A methionine on one helix of the target lies amid the site studied here, with a hydrophobic patch beside it and charged residues farther out. The target is an NYN domain-containing protein from Campylobacterales, and the binder is a 78-residue minibinder. All structures, and all verdicts on whether a change helps, harms or preserves binding, are computed rather than measured.

Target sequence: MYSNFCYNTRLFKNIGDNLKKKVAIFVDWDNLRKDIAKLQNYSKHTNEQSIIDFQKNFDYNNSLHIIKLIEAFLENDEEIYRIFFYTAKPKNINEIPDVYKTEQDKNNYRKYEEKINNFLKEIATEPYIALRLGTIQYGNKLLPNGKLDAKQKQVDMLIGLDIAHVSYQKLADKVILFSKDSDMKPVLKVARTNGLTTIIPTLKESRHRVTYSLQLHSDLIREKSITEVLNSLKNENDLI

Starting binder, the first parent sequence: DEEDLDPDDRFLRRLFGLRDDDPRSSARLAEALEQLERAARAAGGDPEAFSAALRRIVREFVASGKLNPADLSAFLDQ

In silico complex, binder last:
């Protein structure tokens, strides 16, 4: 039997906390991952050294790299309330429709499933992370292009519920939403109507534009360079 | 033996190249946000009343098939 939690926080314990703004961070991993991958694939078509270095040195399947990217987008007067991380967990090969005809393809799926599960285990242990898992709906046939017919479901609902909770309960001062999906406009509106500052982060070099609709409904488009992200990684490597 | 330095592109394109293409997805989100707005007004700034209403709305969405995450109990327990 669960009881109601009472917030019994003594606000005067740490006056320093009142000088920094609390930031709730919402990461649509599929959206962010595609943005990063598109930029890294562009390294084949450019001589811009920062993009080439990004492809070589940034791994979006490495949980530390993702955390350092998120941290690079924070300002000095900001502290993390929570990082909500949204993705979906792939099912075991035995739980999806039998769409693969070769053992090589089945083994590739098993390696992929293992890689994602290891990433999820690692990122779930990072400070401030609240992992949110939607579902994957699988079709009975491969798509005409040979891709798995898999649709990520319910992530937008989970984002909406969490942002509404944070906004109506005043749990943070700012929202950083790692998503360039213009369907997120009503989610940003909830935060703004409740007095939270809304921020859409983007890499300066990104090949995925922040749409005008998102710009109209966010308070800031926060730009950081590839160099700033890679420097964040170098500082971690120096400590180790 | 060499690890495939590019398995991410191949594997991710097989799974993470897909999107939610259900045209009702935006309408479901809008419905949820309207219910939460009404719940917030009814709570009148009482955080326990809003939390109870949020849990009720989440359970309703699960029951109607609009939400079925593996982490539902973690969300409800906070």
């Amino acid at each position: 039997m669960y009881s109601n939690f009472c917030y019994n926080t003594r606000l005067f314990k740490n006056i320093g906390d009142n000088l920094k703004k609390k930031v709730a961070i919402f990461v649509d991993w599929d959206n962010l991952r595609k943005d990063i991958a598109k930029l890294q694939n562009y390294s084949k078509h450019t001589n811009e050294q920062s993009i080439i270095d990004f492809q070589k040195n940034f791994d979006y399947n490495n949980s530390l790299h993702i955390i350092k990217l998120i941290e690079a987008f924070l300002e000095n007067d900001e502290e993390i309330y929570r990082i909500f991380f949204y993705t979906a967990k792939p099912k075991n090969i035995n739980e999806i429709p039998d769409v693969y005809k070769t053992e090589q393809d089945k083994n590739n799926y098993r390696k992929y499933e293992e890689k994602i599960n290891n990433f999820l285990k690692e990122i779930a242990t990072e400070p401030y992370i609240a992992l949110r898992l939607g579902t994957i709906q699988y079709g009975n046939k491969l798509l005409p292009n040979g891709k798995l017919d898999a649709k990520q479901k319910q992530v937008d609902m989970l984002i909406g519920l969490d942002i509404a909770h944070v906004s109506y309960q005043k749990l943070a001062d700012k929202v950083i939403l790692f998503s360039k999906d213009s369907d997120m406009k009503p989610v940003l509106k909830v935060a703004r109507t409740n007095g939270l500052t809304t921020i859409i982060p983007t890499l300066k070099e990104s090949r995925h534009r922040v749409t005008y609709s998102l710009q109209l409904h966010s308070d800031l488009i926060r730009e950081k360079s590839i160099t700033e992200v890679l420097n964040s990684l170098k500082n971690e490597n120096d400590l180790i | 033996d060499e690890e495939d330095l590019d398995p991410d592109d191949r594997f991710l394109r097989r799974l993470f190249g897909l999107r939610d293409d259900d045209p009702r997805s935006s309408a479901r989100l809008a419905e949820a946000l309207e219910q939460l707005e009404r719940a917030a007004r009814a709570a009148g700034g009482d955080p326990e009343a809003f939390s109870a209403a949020l849990r009720r709305i989440v359970r309703e969405f699960v029951a109607s098939g609009k939400l079925n995450p593996a982490d539902l109990s973690a969300f409800l327990d906070q």

## Variant 1

Q: R28Y replaces a binder arginine in helix 2 that grazes target M157. Is the variant predicted to bind less well than the parent sequence?

A: No, better binding is predicted, and the change is kept. The tyrosine packs against M157, probably because a ring suits that nonpolar side chain.

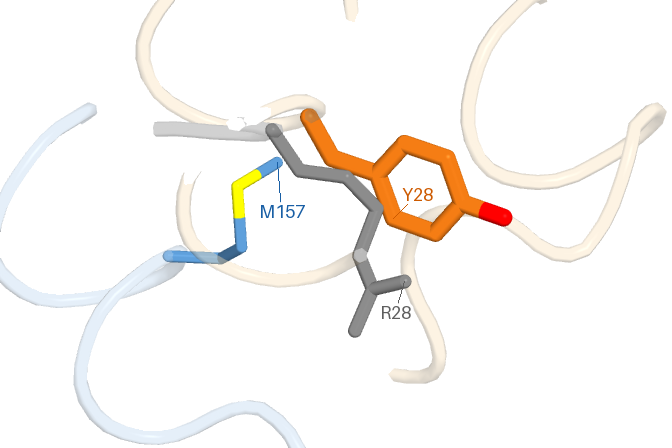
R28Y beside target M157, with the old side chain gray, the new one orange and the target's residues blue. Dashes in these pictures mark polar contacts in a single prediction; some don't hold up in repeat predictions, and the text doesn't count them.

## Variant 2

Q: Binder loop residue N68 lightly touches target G134, T135 and Q154. Does N68L leave binding intact?

A: Yes, and it improves predicted binding, so it joins the parent sequence. Leucine rests against target T135, K153 and Q154, plausibly using the carbon portions of these polar residues.

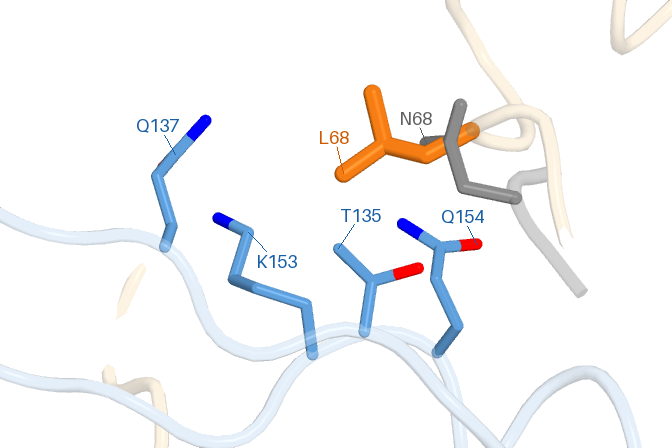
N68L with target T135, Q137, K153 and Q154.

## Variant 3

Q: Binder A40 in helix 2 contacts target Y168, and binder V58 in helix 3 contacts target L161. Would A40M+V58L hurt the binder's grip?

A: Yes, predicted binding weakens greatly. Both larger residues keep their partners, but hydrogen bonds to target Q169 disappear. Added bulk at either position may disturb the fit.

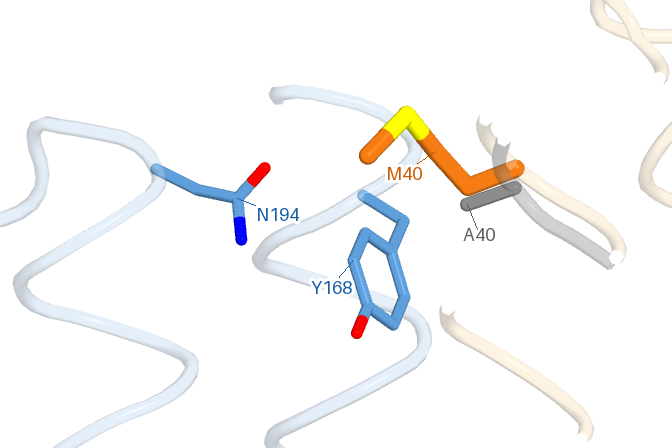
A40M with target Y168 and N194.

## Variant 4

Q: The binder's terminal D1 has no stable target contact, and its Y28 now only brushes target M157. Does D1K+Y28M improve binding, or is it a liability?

A: It's a large predicted liability. Lysine finds no steady partner, and methionine also only brushes M157. Losing the ring may matter, but the contacts don't explain the drop.

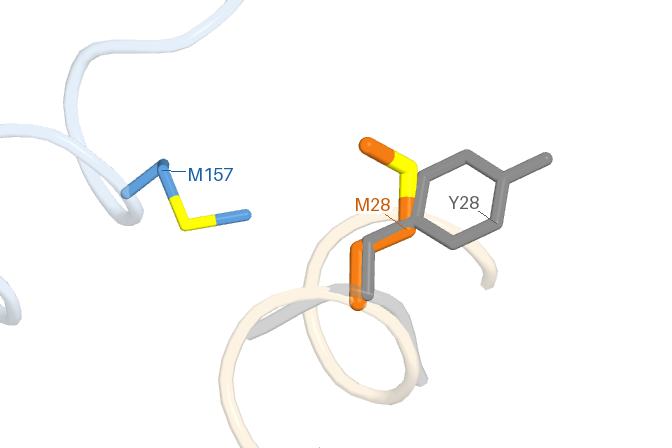
Y28M beside target M157.

## Variant 5

Q: Binder L33 in helix 2 nestles against target P186, V187 and V190. Is the L33W variant a stronger binder than the parent sequence, or a weaker one?

A: A far weaker one, by prediction, with no reliable bound arrangement. Tryptophan is probably too large for the space leucine occupies.

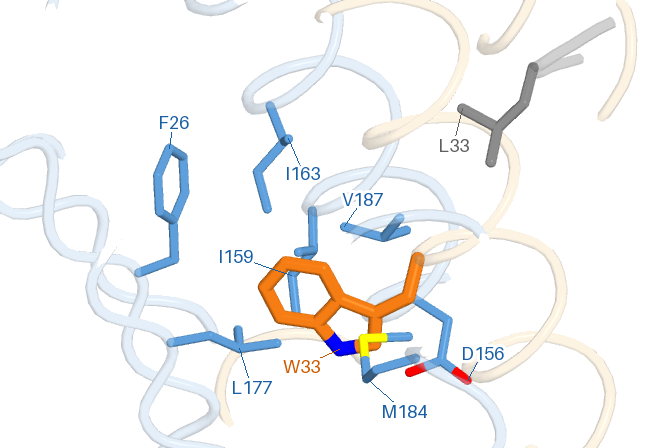
L33W laid onto the parent's pose, near target residues including I159, I163, M184 and V187.

## Variant 6

Q: Y28R restores the binder's original arginine where tyrosine skims target M157. Does it improve binding?

A: No, it makes predicted binding worse. Arginine also skims M157, so the contacts reveal little, but the result agrees with variant 1 in favoring tyrosine.

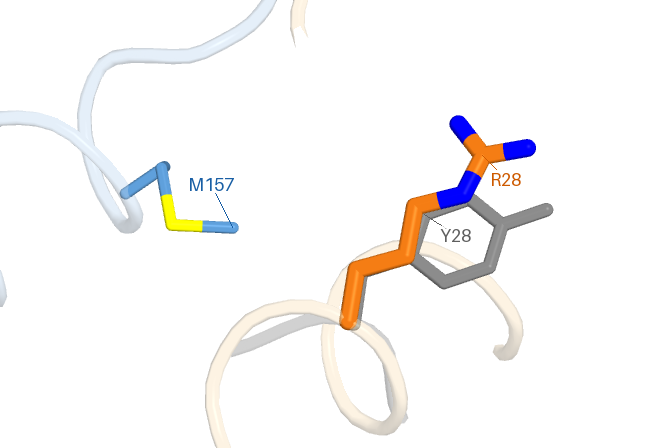
Y28R beside target M157.

## Variant 7

Q: Binder D22 in helix 2 grazes target K153, while binder F75 in helix 4 lies against target L161 and D162. Would D22S+F75W be expected to bind less well?

A: No, comparable binding is expected, and the parent sequence stays. Serine hydrogen-bonds to target D183, and tryptophan adds packing with target R132. A lost hydrogen bond to target Q169 may offset these gains.

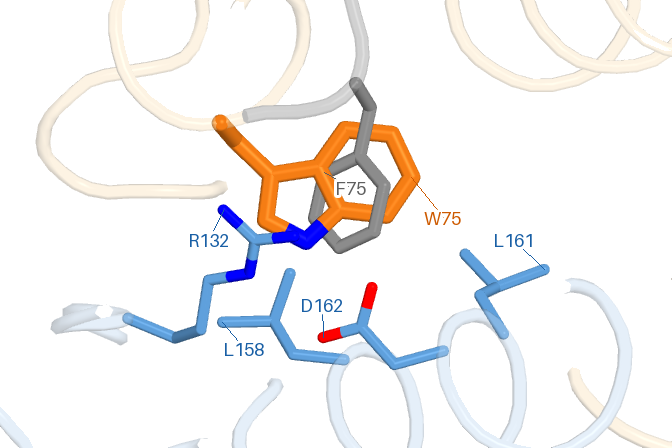
F75W with target R132, L158, L161 and D162, the old binder laid onto the new pose.

## Variant 8

Q: Binder E2, in the opening loop, has no steady partner, and binder Y28 just reaches target M157. Does E2D+Y28R leave binding intact?

A: No, it severely impairs predicted binding. Aspartate pairs with target K147 and arginine grazes M157, but binder D8 loses its salt bridge to target K115. Y28R, unfavorable alone, probably contributes.

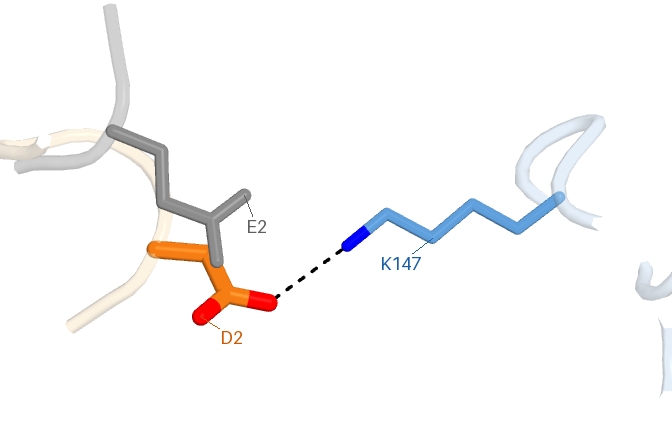
E2D with target K147, the old binder laid onto the new pose.

## Variant 9

Q: Binder loop residue L67 contacts target Q154 and M157, and binder F75 contacts target L161 and D162. Would L67K+F75I hurt the binder's grip?

A: Yes, much weaker binding is expected, and the binder cannot be placed with confidence. A charge against the hydrophobic patch, the missing ring, or both could be responsible.

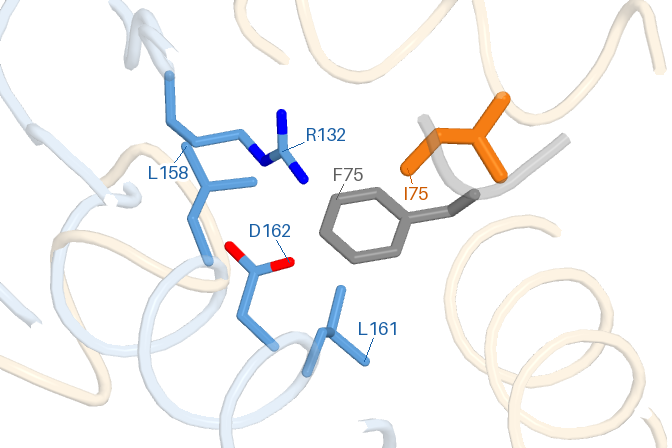
F75I laid onto the parent's pose, with target R132, L158, L161 and D162.

## Variant 10

Q: Binder R14 in helix 1 brushes target K147, and binder L68 rests on target T135, K153 and Q154. Does R14W+L68N improve binding, or is it a liability?

A: It's a predicted liability. Tryptophan makes no lasting contact, asparagine trades packing for hydrogen bonds to T135 and Q154, and binder D8 loses its salt bridge. Variant 2 suggests that removing leucine accounts for some of the cost.

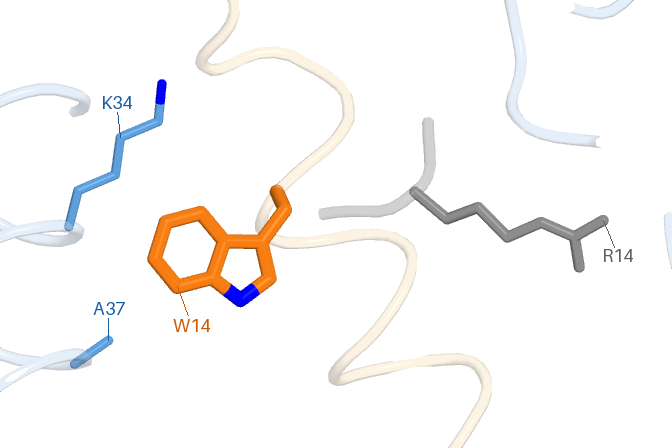
R14W with target K34 and A37, the old binder laid onto the new pose.

## Variant 11

Q: Binder R13 in helix 1 lacks a steady partner, and binder loop residue K66 skims target Q154 and M157. Is R13L+K66F a stronger binder or a weaker one?

A: A far weaker one is predicted, with no dependable placement on the target. Both changes replace positive charges with hydrophobic groups, but the sparse original contacts don't explain the result.

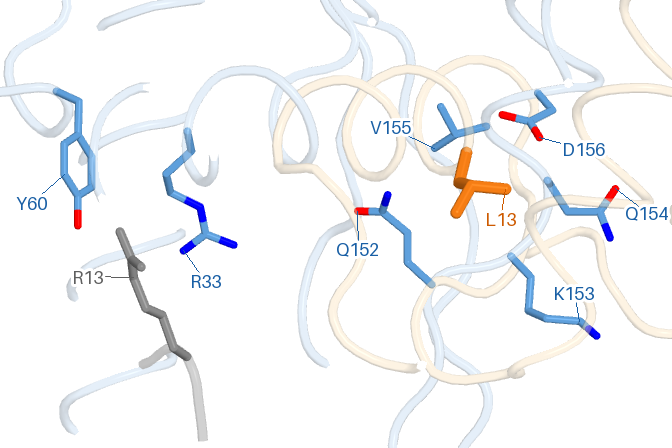
R13L laid onto the parent's pose, with target R33, Y60 and Q152 through D156.

## Variant 12

Q: Binder D8 in helix 1 forms a salt bridge with target K115. Does D8K improve binding?

A: No, it makes predicted binding far worse, and no convincing complex emerges. Reversing the charge probably turns attraction to K115 into repulsion.

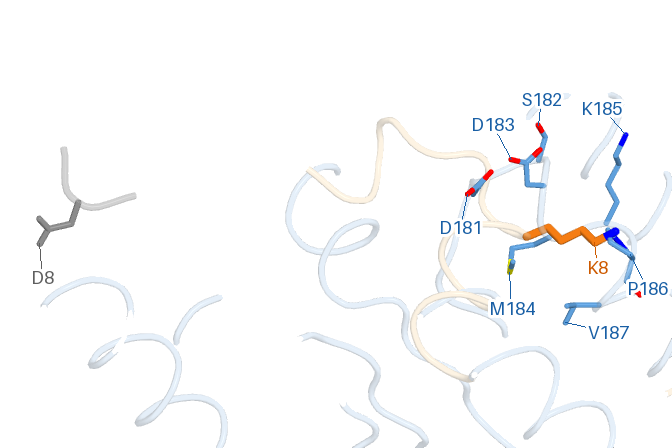
D8K laid onto the parent's pose, with target D181 through V187.

## Variant 13

Q: D8F+F75W replaces the binder aspartate paired with target K115 and the phenylalanine against target L161 and D162. Is weaker binding predicted?

A: Yes, much weaker binding is predicted. Binder F8 packs against target N61, Y112, K115 and I116, while W75 adds target R132 and a hydrogen bond to D162. Since F75W is tolerated in variant 7, the lost salt bridge is the likelier cause.

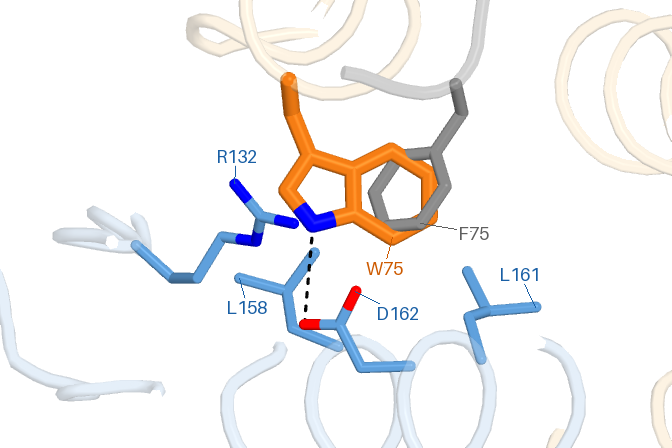
F75W with target R132, L158, L161 and D162, the old binder laid onto the new pose.

## Variant 14

Q: Binder S26 in helix 2 lightly touches target D183, and binder V58 sits against target L161. Does S26K+V58M leave binding intact?

A: No, modelled binding falls sharply. Lysine forms a salt bridge with D183 and methionine keeps L161, but the binder shifts, and helix 1 loses contacts with target N108, Y109 and K115. That loss probably outweighs the gain, and either change could cause it.

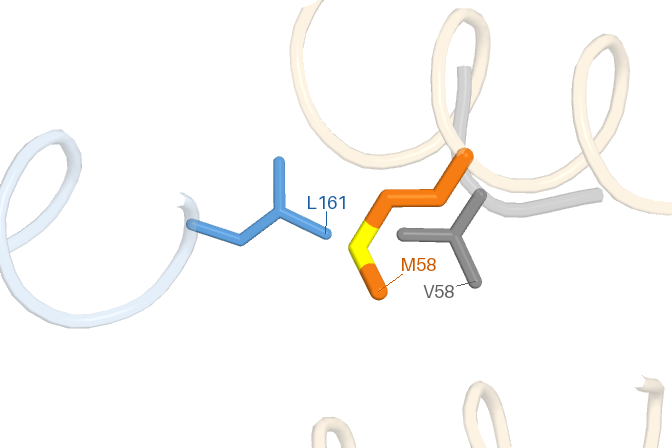
V58M beside target L161.

## Variant 15

Q: Binder D22 grazes target K153, and binder L54 in helix 3 leans on target H165. Would D22S+L54F hurt the binder's grip?

A: No, it improves predicted binding, and both changes are kept. Phenylalanine spans target L161 and H165, while serine brushes target D183, which gains a hydrogen bond from binder S26. The ring's broader coverage may help, although neither change is tested alone.

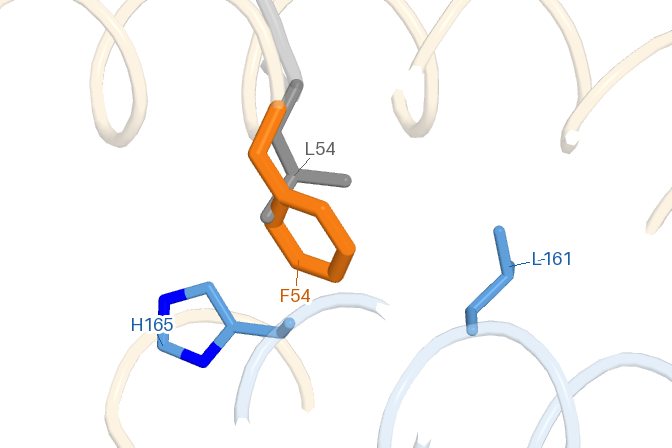
L54F with target L161 and H165.

## What the target wants

The best design carries R28Y+N68L+D22S+L54F and is predicted to bind far better than the start, with a confidently modelled interface.

Final sequence: DEEDLDPDDRFLRRLFGLRDDSPRSSAYLAEALEQLERAARAAGGDPEAFSAAFRRIVREFVASGKLLPADLSAFLDQ

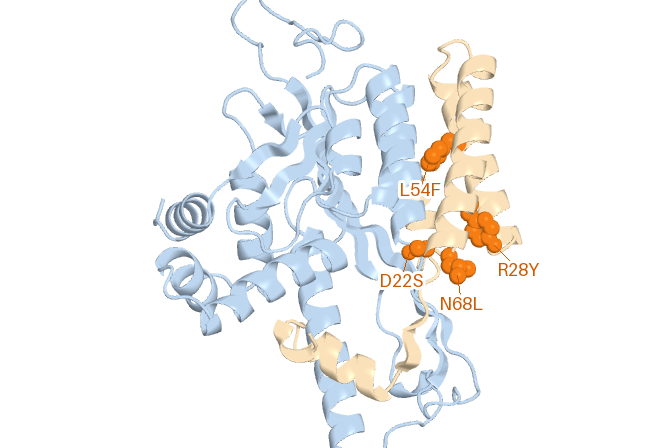
The final complex, with the target pale blue, the binder pale orange and side chains that differ from the start as orange spheres.

The predictions favor hydrophobic coverage of the target helix running through M157, L161, H165 and Y168. The binder supplies rings at Y28, F50, F54, F61 and F75, along with L29 and L67. Leucine also suits binder position 33, against target P186, V187 and V190, and position 68, near target T135 and Q137.

At the other end of the site, they favor an acidic binder residue at position 8, facing target K115. Nearby, binder F11, L12 and F16 gather around target Y109, and a short binder strand pairs with the backbone of target L148 and A150.

The predictions disfavor losing the charge at binder position 8, placing tryptophan at 33 and returning arginine to 28. Larger residues at 58 and lysine at 67 are also suspect, though seen only in paired changes. A new local contact is no guarantee of better predicted binding, especially when established contacts disappear elsewhere.